Designing a minibinder for Finegoldia thiamine-phosphate synthase

The binder covers a patch of Finegoldia thiamine-phosphate synthase made mostly of loops, with a helix at one edge. Aromatic side chains lie there among asparagines and arginines. All structures and outcomes here are computed, so each change in binding is a prediction rather than a measurement.

Target sequence: MNKEFNLGLNLVTNKQTLKGRDLSETIEIALKNGADSVRLREKNMDTRSIMREAFRIKEITQSMGKLLIVNDRVDIAKACDVDGVHLGQKDMPIKYAREILGEDKIIGISCHTLEQALEAQEAGADYIGVGAIFPTFTGDDFVRVTIDTLKEISENIHIPITAIGGINKNNIRMIFDCNVDSVSLTSAVFSTGDVAASTQELKQKFDMILSR

Starting binder: SKEELKEEYKKEIKELYNKYAPKYIEDGNKDPAKEFMDKGYNKYLELLEELGLEPDDERNSKFFKLAKAIVKNPDDEDTRETLKEIYEVLMDID

Computed backbone of the complex, before any changes:
């Protein structure tokens, strides 16, 4: 059963990239300037702090009709009643996350290979994230996914795909032929001095992907 | 001209390397290494766009491995060698 939702230009948070700016305020600016959804991903934030941010961001995203996805934490996604959860290959299996969250919540799965993508689709994922595509210094995403592999996945998967990992204004054109439904960004938006302008530029480039 | 663009690019990469690489070697702090890699990679992509060329996924795989090495190498000497390799990949545009 396929749900209708719009990941589009997807923001993945990392408080370290904000240089002291407020997370929810910065997200609001980006959402007003072309971002379509948010994935709250804060690997170094304690549970109470993540929940506080989730509630603050949820108010913003709900007021705009846009999605909030929580990274890793099925318990937080449930407790804060957000739109869904994003899971990695080492996180809770989708079967158990579905039992906890119910059929109406969105579950996304990180995939690095065609085999993993097919398995996620068969298991009932609502979307997949495919990465890391480009050079990145962040976190646990040190498995490379080539453009050819991304294209192969896109040709064999029927649920939405978000491309992730090192995507910025200078390399996003490399995935134009890969038939993806979404791109996921962190530093390209949050590390800039002008979040509004950066988001607008990235949204324009992303829309070129959709029109191909 | 294309040759003028390449020469300006090479000059910029040399300046970035000289600016950031000594700071890492002296301090053991990886932030300058990350800055060199990030700025150099994006200058490379900008050059290709100006030349009307498509980015090469094999070279992006090399840059990916080198970025990973900066993050994961515990040893200052290994990071120093990684910076030299990044410089060499960025300069190999002929």
């Amino acid at each position: 059963m396929n749900k209708e939702f719009n990941l589009g230009l997807n923001l993945v948070t990392n408080k370290q990239t904000l240089k002291g700016r407020d997370l929810s305020e910065t997200i609001e600016i980006a959402l007003k300037n072309g971002a379509d959804s948010v994935r709250l991903r804060e690997k170094n934030m304690d549970t109470r702090s993540i929940m506080r941010e989730a509630f603050r961001i949820k108010e913003i995203t709900q007021s705009m009709g846009k999605l909030l996805i929580v990274n890793d934490r099925v318990d937080i996604a449930k407790a804060c009643d957000v739109d869904g959860v994003h899971l990695g290959q080492k996180d809770m299996p989708i079967k158990y996350a579905r039992e906890i969250l119910g059929e109406d919540k969105i579950i996304g799965i990180s995939c690095h290979t065609l085999e993993q993508a097919l398995e996620a689709q068969e298991a009932g994922a609502d979307y997949i994230g495919v990465g890391a595509i480009f050079p990145t210094f962040t976190g646990d995403d040190f498995v490379r996914v080539t453009i050819d592999t991304l294209k192969e996945i896109s040709e064999n998967i029927h649920i939405p795909i978000t491309a992730i990992g090192g995507i910025n204004k200078n390399n996003i054109r490399m995935i134009f032929d890969c038939n993806v439904d979404s791109v996921s960004l962190t530093s390209a938006v949050f590390s800039t001095g002008d979040v509004a302008a950066s988001t607008q530029e990235l949204k324009q480039k992303f829309d070129m992907i959709l029109s191909r | 001209s294309k040759e003028e663009l390449k020469e300006e690019y090479k000059k910029e990469i040399k300046e970035l390397y000289n600016k950031y690489a000594p700071k890492y070697i002296e301090d053991g702090n990886k932030d300058p290494a990350k800055e060199f890699m990030d700025k150099g990679y994006n200058k490379y992509l900008e050059l290709l766009e100006e030349l009307g060329l498509e980015p090469d996924d094999e070279r992006n795989s090399k840059f990916f491995k080198l970025a990973k090495a900066i993050v994961k190498n515990p040893d200052d000497e290994d990071t120093r060698e990684t910076l030299k390799e990044i410089y060499e990949v960025l300069m190999d545009i002929d």

The binder meets this patch with its second and third helices and the loop between them. Residues numbered below 100 here are the binder's, and the rest are the target's. Each design is compared with the parent, the best design so far, whose swaps it inherits.

What happens with E49A in helix 2 and D57E in helix 3?

Result: Binding is predicted to weaken greatly, and no reliable pose emerges. In the parent, Glu49 forms a salt bridge with Arg173. Asp57 pairs with Arg144, touches Thr146 and hydrogen-bonds to the Ile147 backbone. Alanine removes one charge and glutamate may misplace the other, but the new contacts are unknown.

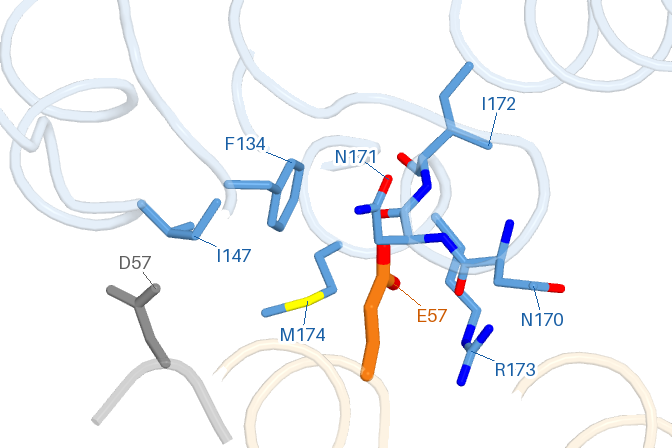
D57E, overlaid on the parent's pose near target Phe134, Ile147 and Arg173, with the old side chain gray, the new one orange and target residues blue. These views use one predicted model apiece and draw its polar contacts as dashes; the discussion ignores those that don't recur across predictions.

How do K6I in helix 1 and P55L in the loop fare?

Result: The calculation favors them, and this design becomes the parent. Pro55 touches Met174, whereas Leu55 also reaches Phe134, plausibly filling more hydrophobic space. Nearby, the Leu53 backbone gains a hydrogen bond to Arg173, and Asn60 gains one to the Ile133 backbone, while Ser61 loses its bond to Arg144. Position 6 makes no lasting contact, so Leu55 is the likelier contributor.

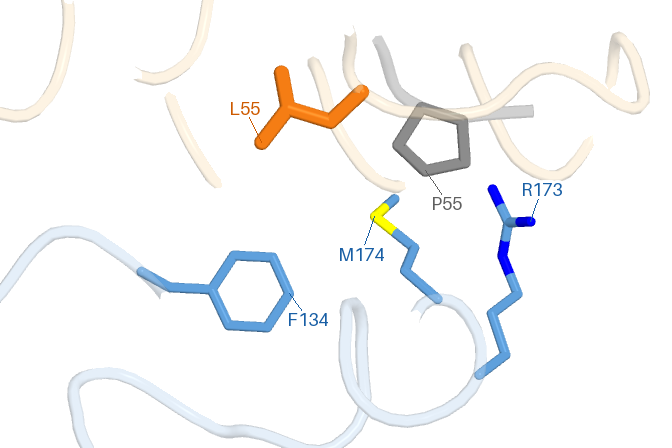
P55L beside target Phe134, Arg173 and Met174.

What follows from E54M in the loop and V71F in helix 3?

Result: Affinity is expected to fall sharply. Met54 rests on Met174 but gives up the salt bridge from Glu54 to Arg173. Phe71 keeps valine's contact with Phe137 and adds Thr138 and Gly139, yet Ile70 leaves Phe137. The lost charge pair or the rigid ring could be responsible.

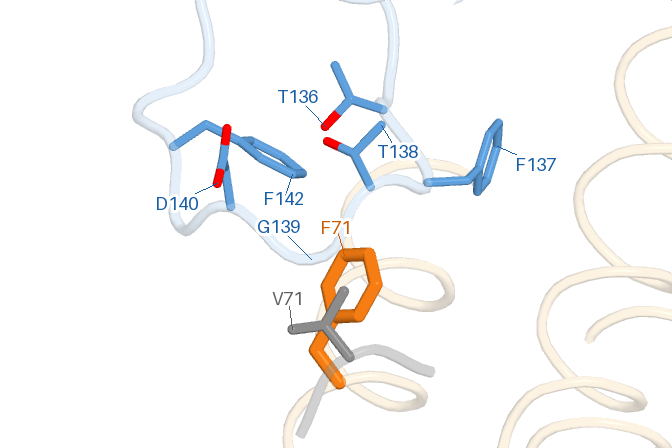
V71F beside the target loop from Thr136 to Phe142.

What do M37E, S61E and F63I do together?

Result: They are strongly disfavored by the calculation, which finds no dependable pose. In the parent, Met37 lies against Phe137, Phe63 meets Pro135, and Ser61 grazes Arg144. A charge beside Phe137 is probably costly, though this cannot be separated from the other swaps.

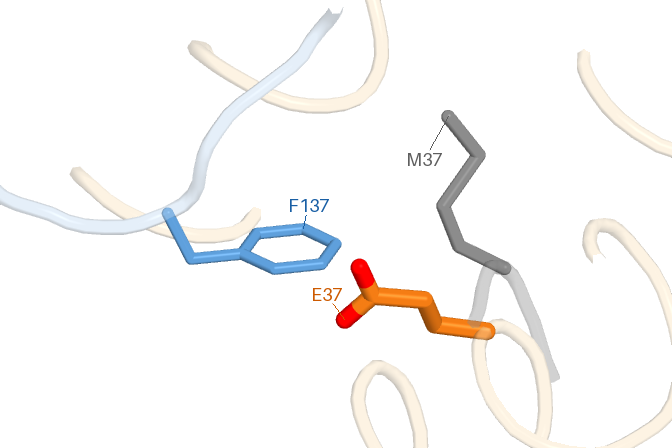
M37E, overlaid on the parent's pose beside target Phe137.

How does the binder respond to Y41L, N60M and V71K?

Result: Predicted binding is much weaker. Leu41 still touches Pro135 but lacks tyrosine's hydrogen bond to Asn171. Met60 trades the bond to the Ile133 backbone for contact with Pro135. Lys71 leaves Phe137 to bond with the Gly139 backbone and Asp140, and both Leu53 and Glu54 lose their links to Arg173. The new polar contacts apparently cannot repay these losses.

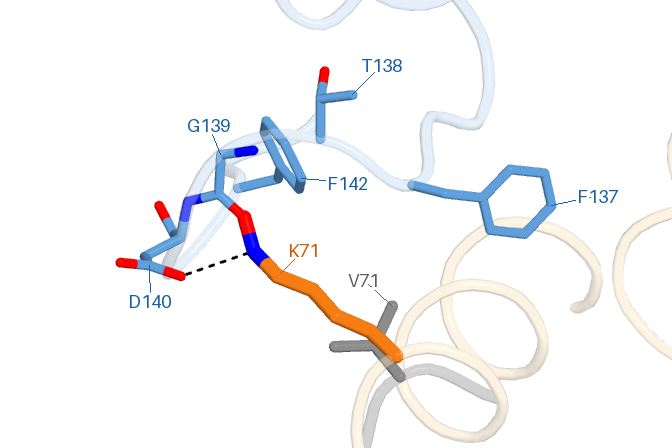
V71K near target Phe137, Gly139 and Asp140.

What if N60M is paired with S61D in helix 3?

Result: Expected affinity is essentially unchanged, and the parent stays. Met60 gives up the Ile133 hydrogen bond and nestles against Phe134, Pro135 and Arg144. Asp61 turns a glancing contact with Arg144 into a salt bridge, while Leu55 loses Phe134. Gains and losses may cancel.

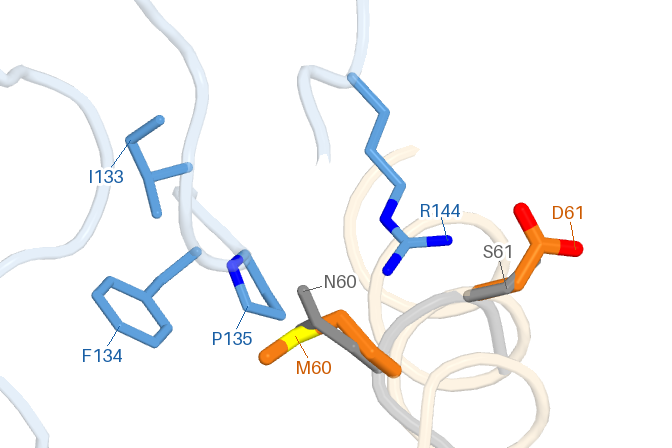
N60M and S61D near target Ile133, Phe134, Pro135 and Arg144.

What is the effect of K34R in helix 2 and A67T in helix 3?

Result: The pair is predicted to weaken binding. Both positions still touch Phe137, and Thr67 adds Thr136, but Glu54 loses its salt bridge to Arg173. Branched, polar threonine may fit less comfortably than alanine beside the ring.

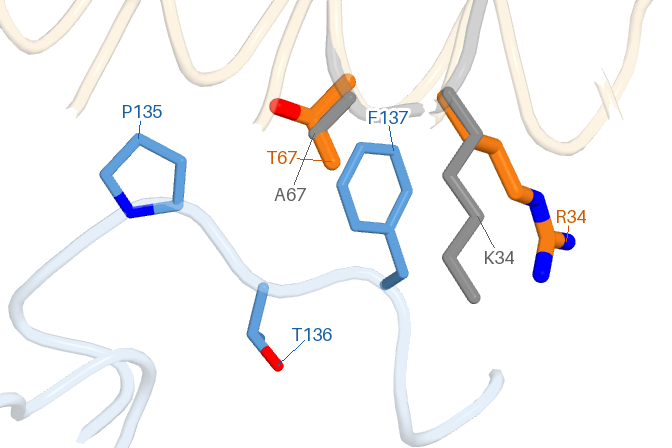
A67T and K34R around target Pro135, Thr136 and Phe137.

Where do K34L, F63Y and F64M lead?

Result: A large drop in affinity is expected. Leu34 only brushes Phe137, which lysine lies against. Tyr63 keeps Pro135 and adds Phe137, while Ile70 and Val71 lose that ring. Met64 retains phenylalanine's partners, including Phe134, Pro135 and Phe142, but may fill the space less snugly.

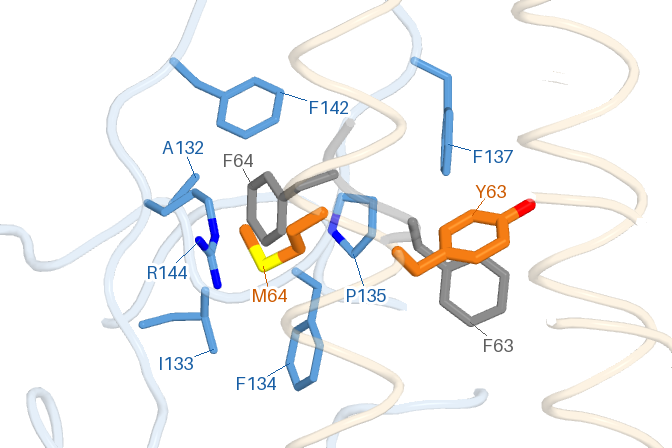
F64M and F63Y among target Phe134, Pro135, Phe137 and Phe142.

How do E49P, E54D and V71S compare with the parent?

Result: The calculation strongly disfavors them. Pro49 still touches Arg173 and Asp54 keeps the salt bridge, but the Leu53 backbone bond to that arginine disappears. Proline may distort helix 2, and small, polar Ser71 scarcely reaches the Phe137 ring that valine covers.

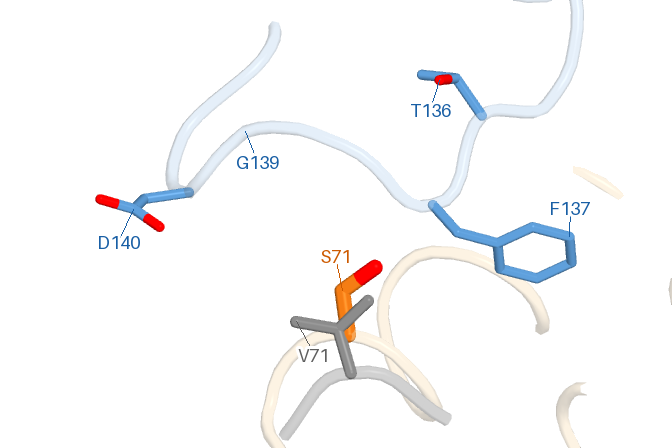
V71S near target Thr136, Phe137, Gly139 and Asp140.

What comes of S61A and F64L in helix 3?

Result: Binding is predicted to weaken substantially. Position 61 only skims Arg144 either way. Leu64 keeps Pro135 and Arg144 but loses phenylalanine's contacts with Ala132, Ile133, Phe134 and Phe142, suggesting that this site needs the broad ring.

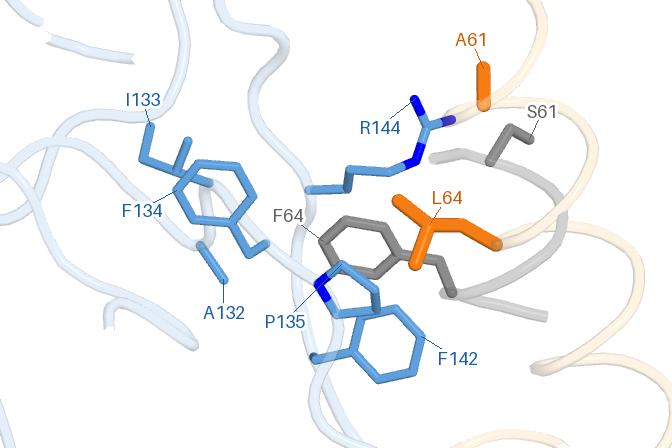
F64L and S61A near target Ala132 to Pro135, Phe142 and Arg144.

What about N42Q and E46A in helix 2, with L53F in the loop?

Result: Expected affinity falls steeply. Gln42 preserves asparagine's hydrogen bonds to Asn168 and Asn170, Phe53 keeps the backbone bond to Arg173, and Ala46 loses only a faint touch on Asn170. The contacts do not explain the drop.

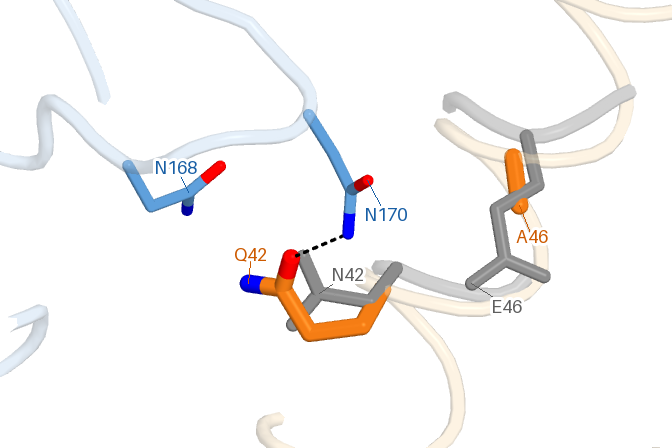
N42Q and E46A beside target Asn168 and Asn170.

What happens with M37F, V71M and P74K?

Result: These swaps are predicted to strengthen binding, and the design becomes the parent. Phe37 keeps methionine's contact with Phe137 and adds Pro135. Met71 extends valine's reach from Phe137 to Phe142. Lys74, in a loop, makes no lasting contact. Fuller hydrophobic packing probably helps, though no swap is tested alone.

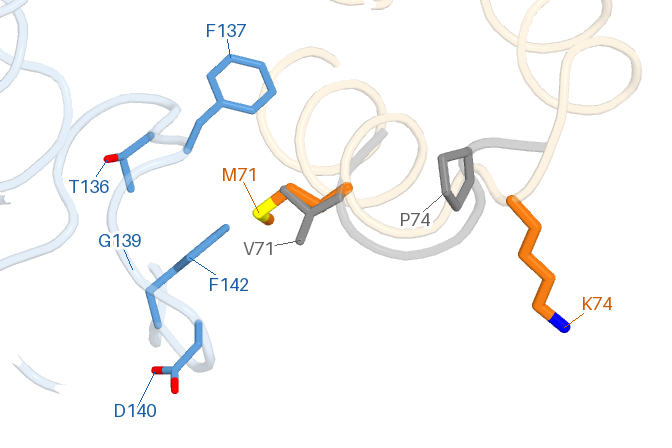
V71M and P74K, shown with target Phe137, Phe142 and neighboring residues.

How do L45Y in helix 2 and E54K in the loop perform?

Result: They are heavily disfavored by the calculation. Tyr45 keeps leucine's contacts with Asn170 and Asn171 and adds Phe134 and Met174, while Leu55 loses Met174. Lys54 pairs with Asp177 instead of Arg173. Crowding and charge reversal are both plausible costs.

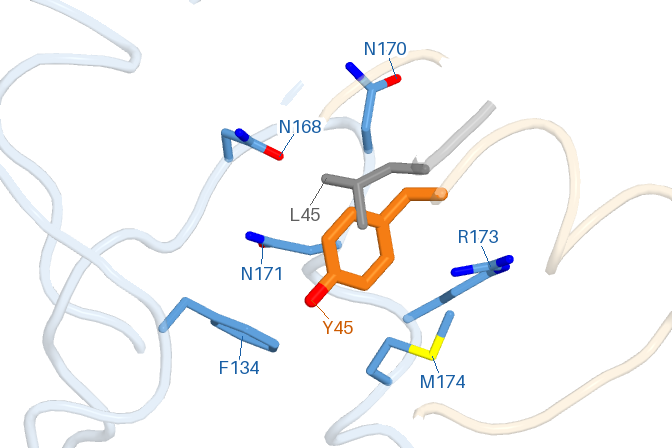
L45Y among target Phe134, Asn170, Asn171 and Met174.

What do F37S, L53V and I70V bring?

Result: They are expected to reduce affinity greatly. Val53 keeps the backbone bond to Arg173. Ser37 still touches Phe137 but loses Pro135, while Val70 hardly reaches Phe137 and Met71 leaves it. Thinner hydrophobic cover seems to outweigh new salt bridges elsewhere.

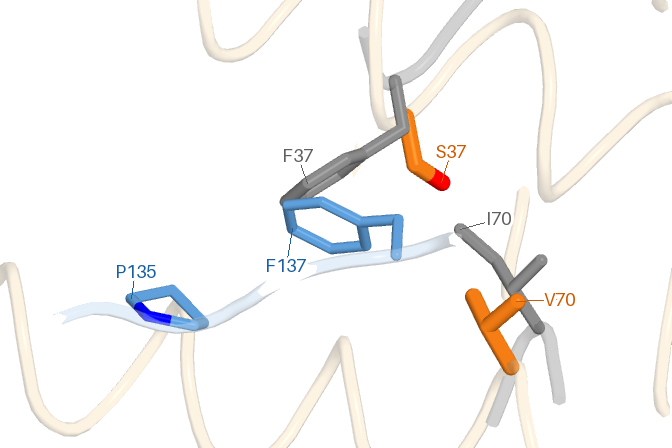
F37S and I70V beside target Pro135 and Phe137.

What changes with K34T, E46L and E54D?

Result: The calculation predicts much weaker binding. Thr34 still meets Phe137, and position 46 remains marginal at Asn170. The shorter Asp54 misses Arg173 this time, and Glu49 also loses that arginine, which may account for part of the decline.

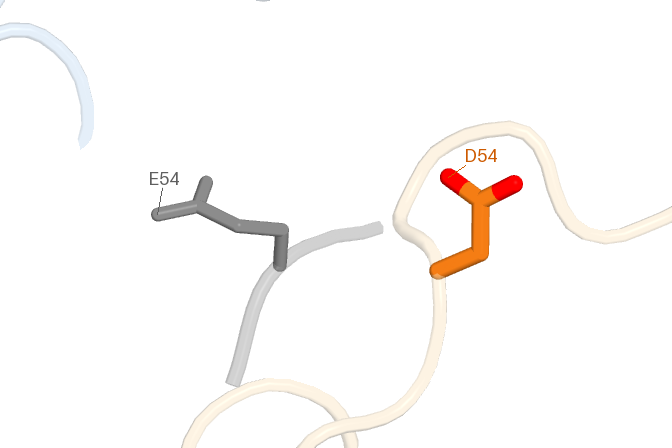
E54D, with the parent overlaid on the new pose and no target residue close enough to draw.

How does L45Y fare alongside F63L?

Result: The pair is expected to reduce affinity sharply. Position 63 only grazes Pro135 with either side chain. Tyr45 again adds Phe134 and Met174 as Leu55 loses Met174, and the salt bridge from Glu54 to Arg173 breaks. The repeated pattern suggests that tyrosine displaces the binder's loop.

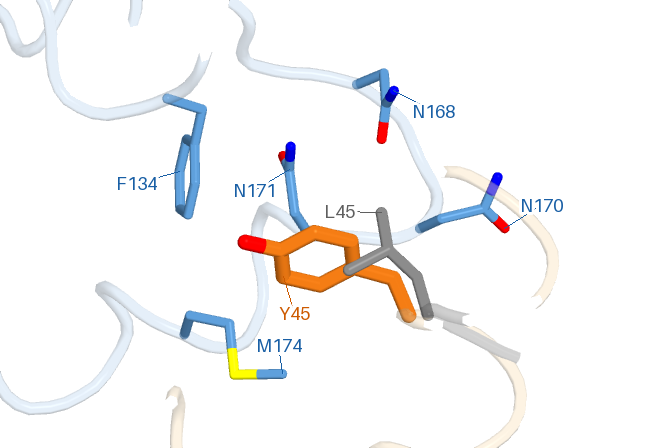
L45Y near target Phe134, Asn168, Asn170, Asn171 and Met174.

The best design overall carries K6I, M37F, P55L, V71M and P74K. It has a confidently modelled interface and is predicted to bind far more strongly than the starting binder.

Final binder: SKEELIEEYKKEIKELYNKYAPKYIEDGNKDPAKEFFDKGYNKYLELLEELGLELDDERNSKFFKLAKAIMKNKDDEDTRETLKEIYEVLMDID

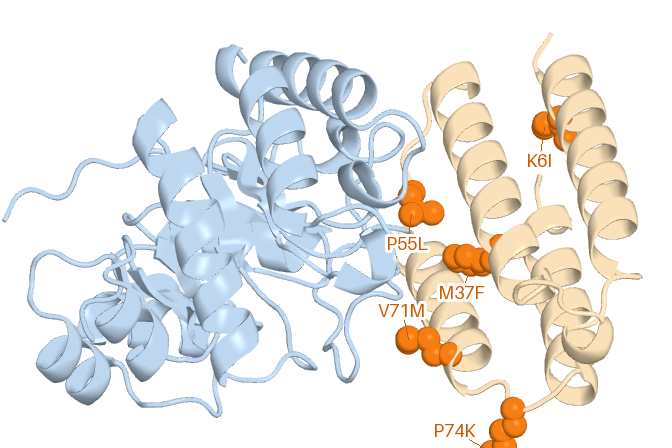
The final complex, with the target pale blue, the binder pale orange and side chains that differ from the start as orange spheres.

Because swaps come in groups, the lessons for single positions are inferences. The predictions favor hydrophobic cover over the target's Phe134, Pro135, Phe137 and Phe142. The binder supplies it with rings at Phe37, Tyr41 and Phe64, aliphatic Leu55 and Ile70, flexible Met71, small Ala67 and the long chain of Lys34. Around this core, the favored design pairs Glu54 with Arg173 and Asp57 with Arg144, and sets Asn42 and Leu45 against the target's asparagines.

The predictions argue against replacing the ring at 64, putting small polar or charged residues at 37 or 71, placing tyrosine at 45, and shortening, neutralizing or reversing Glu54. New contacts that come at the expense of those around Phe137 or Arg173 tend to be disfavored.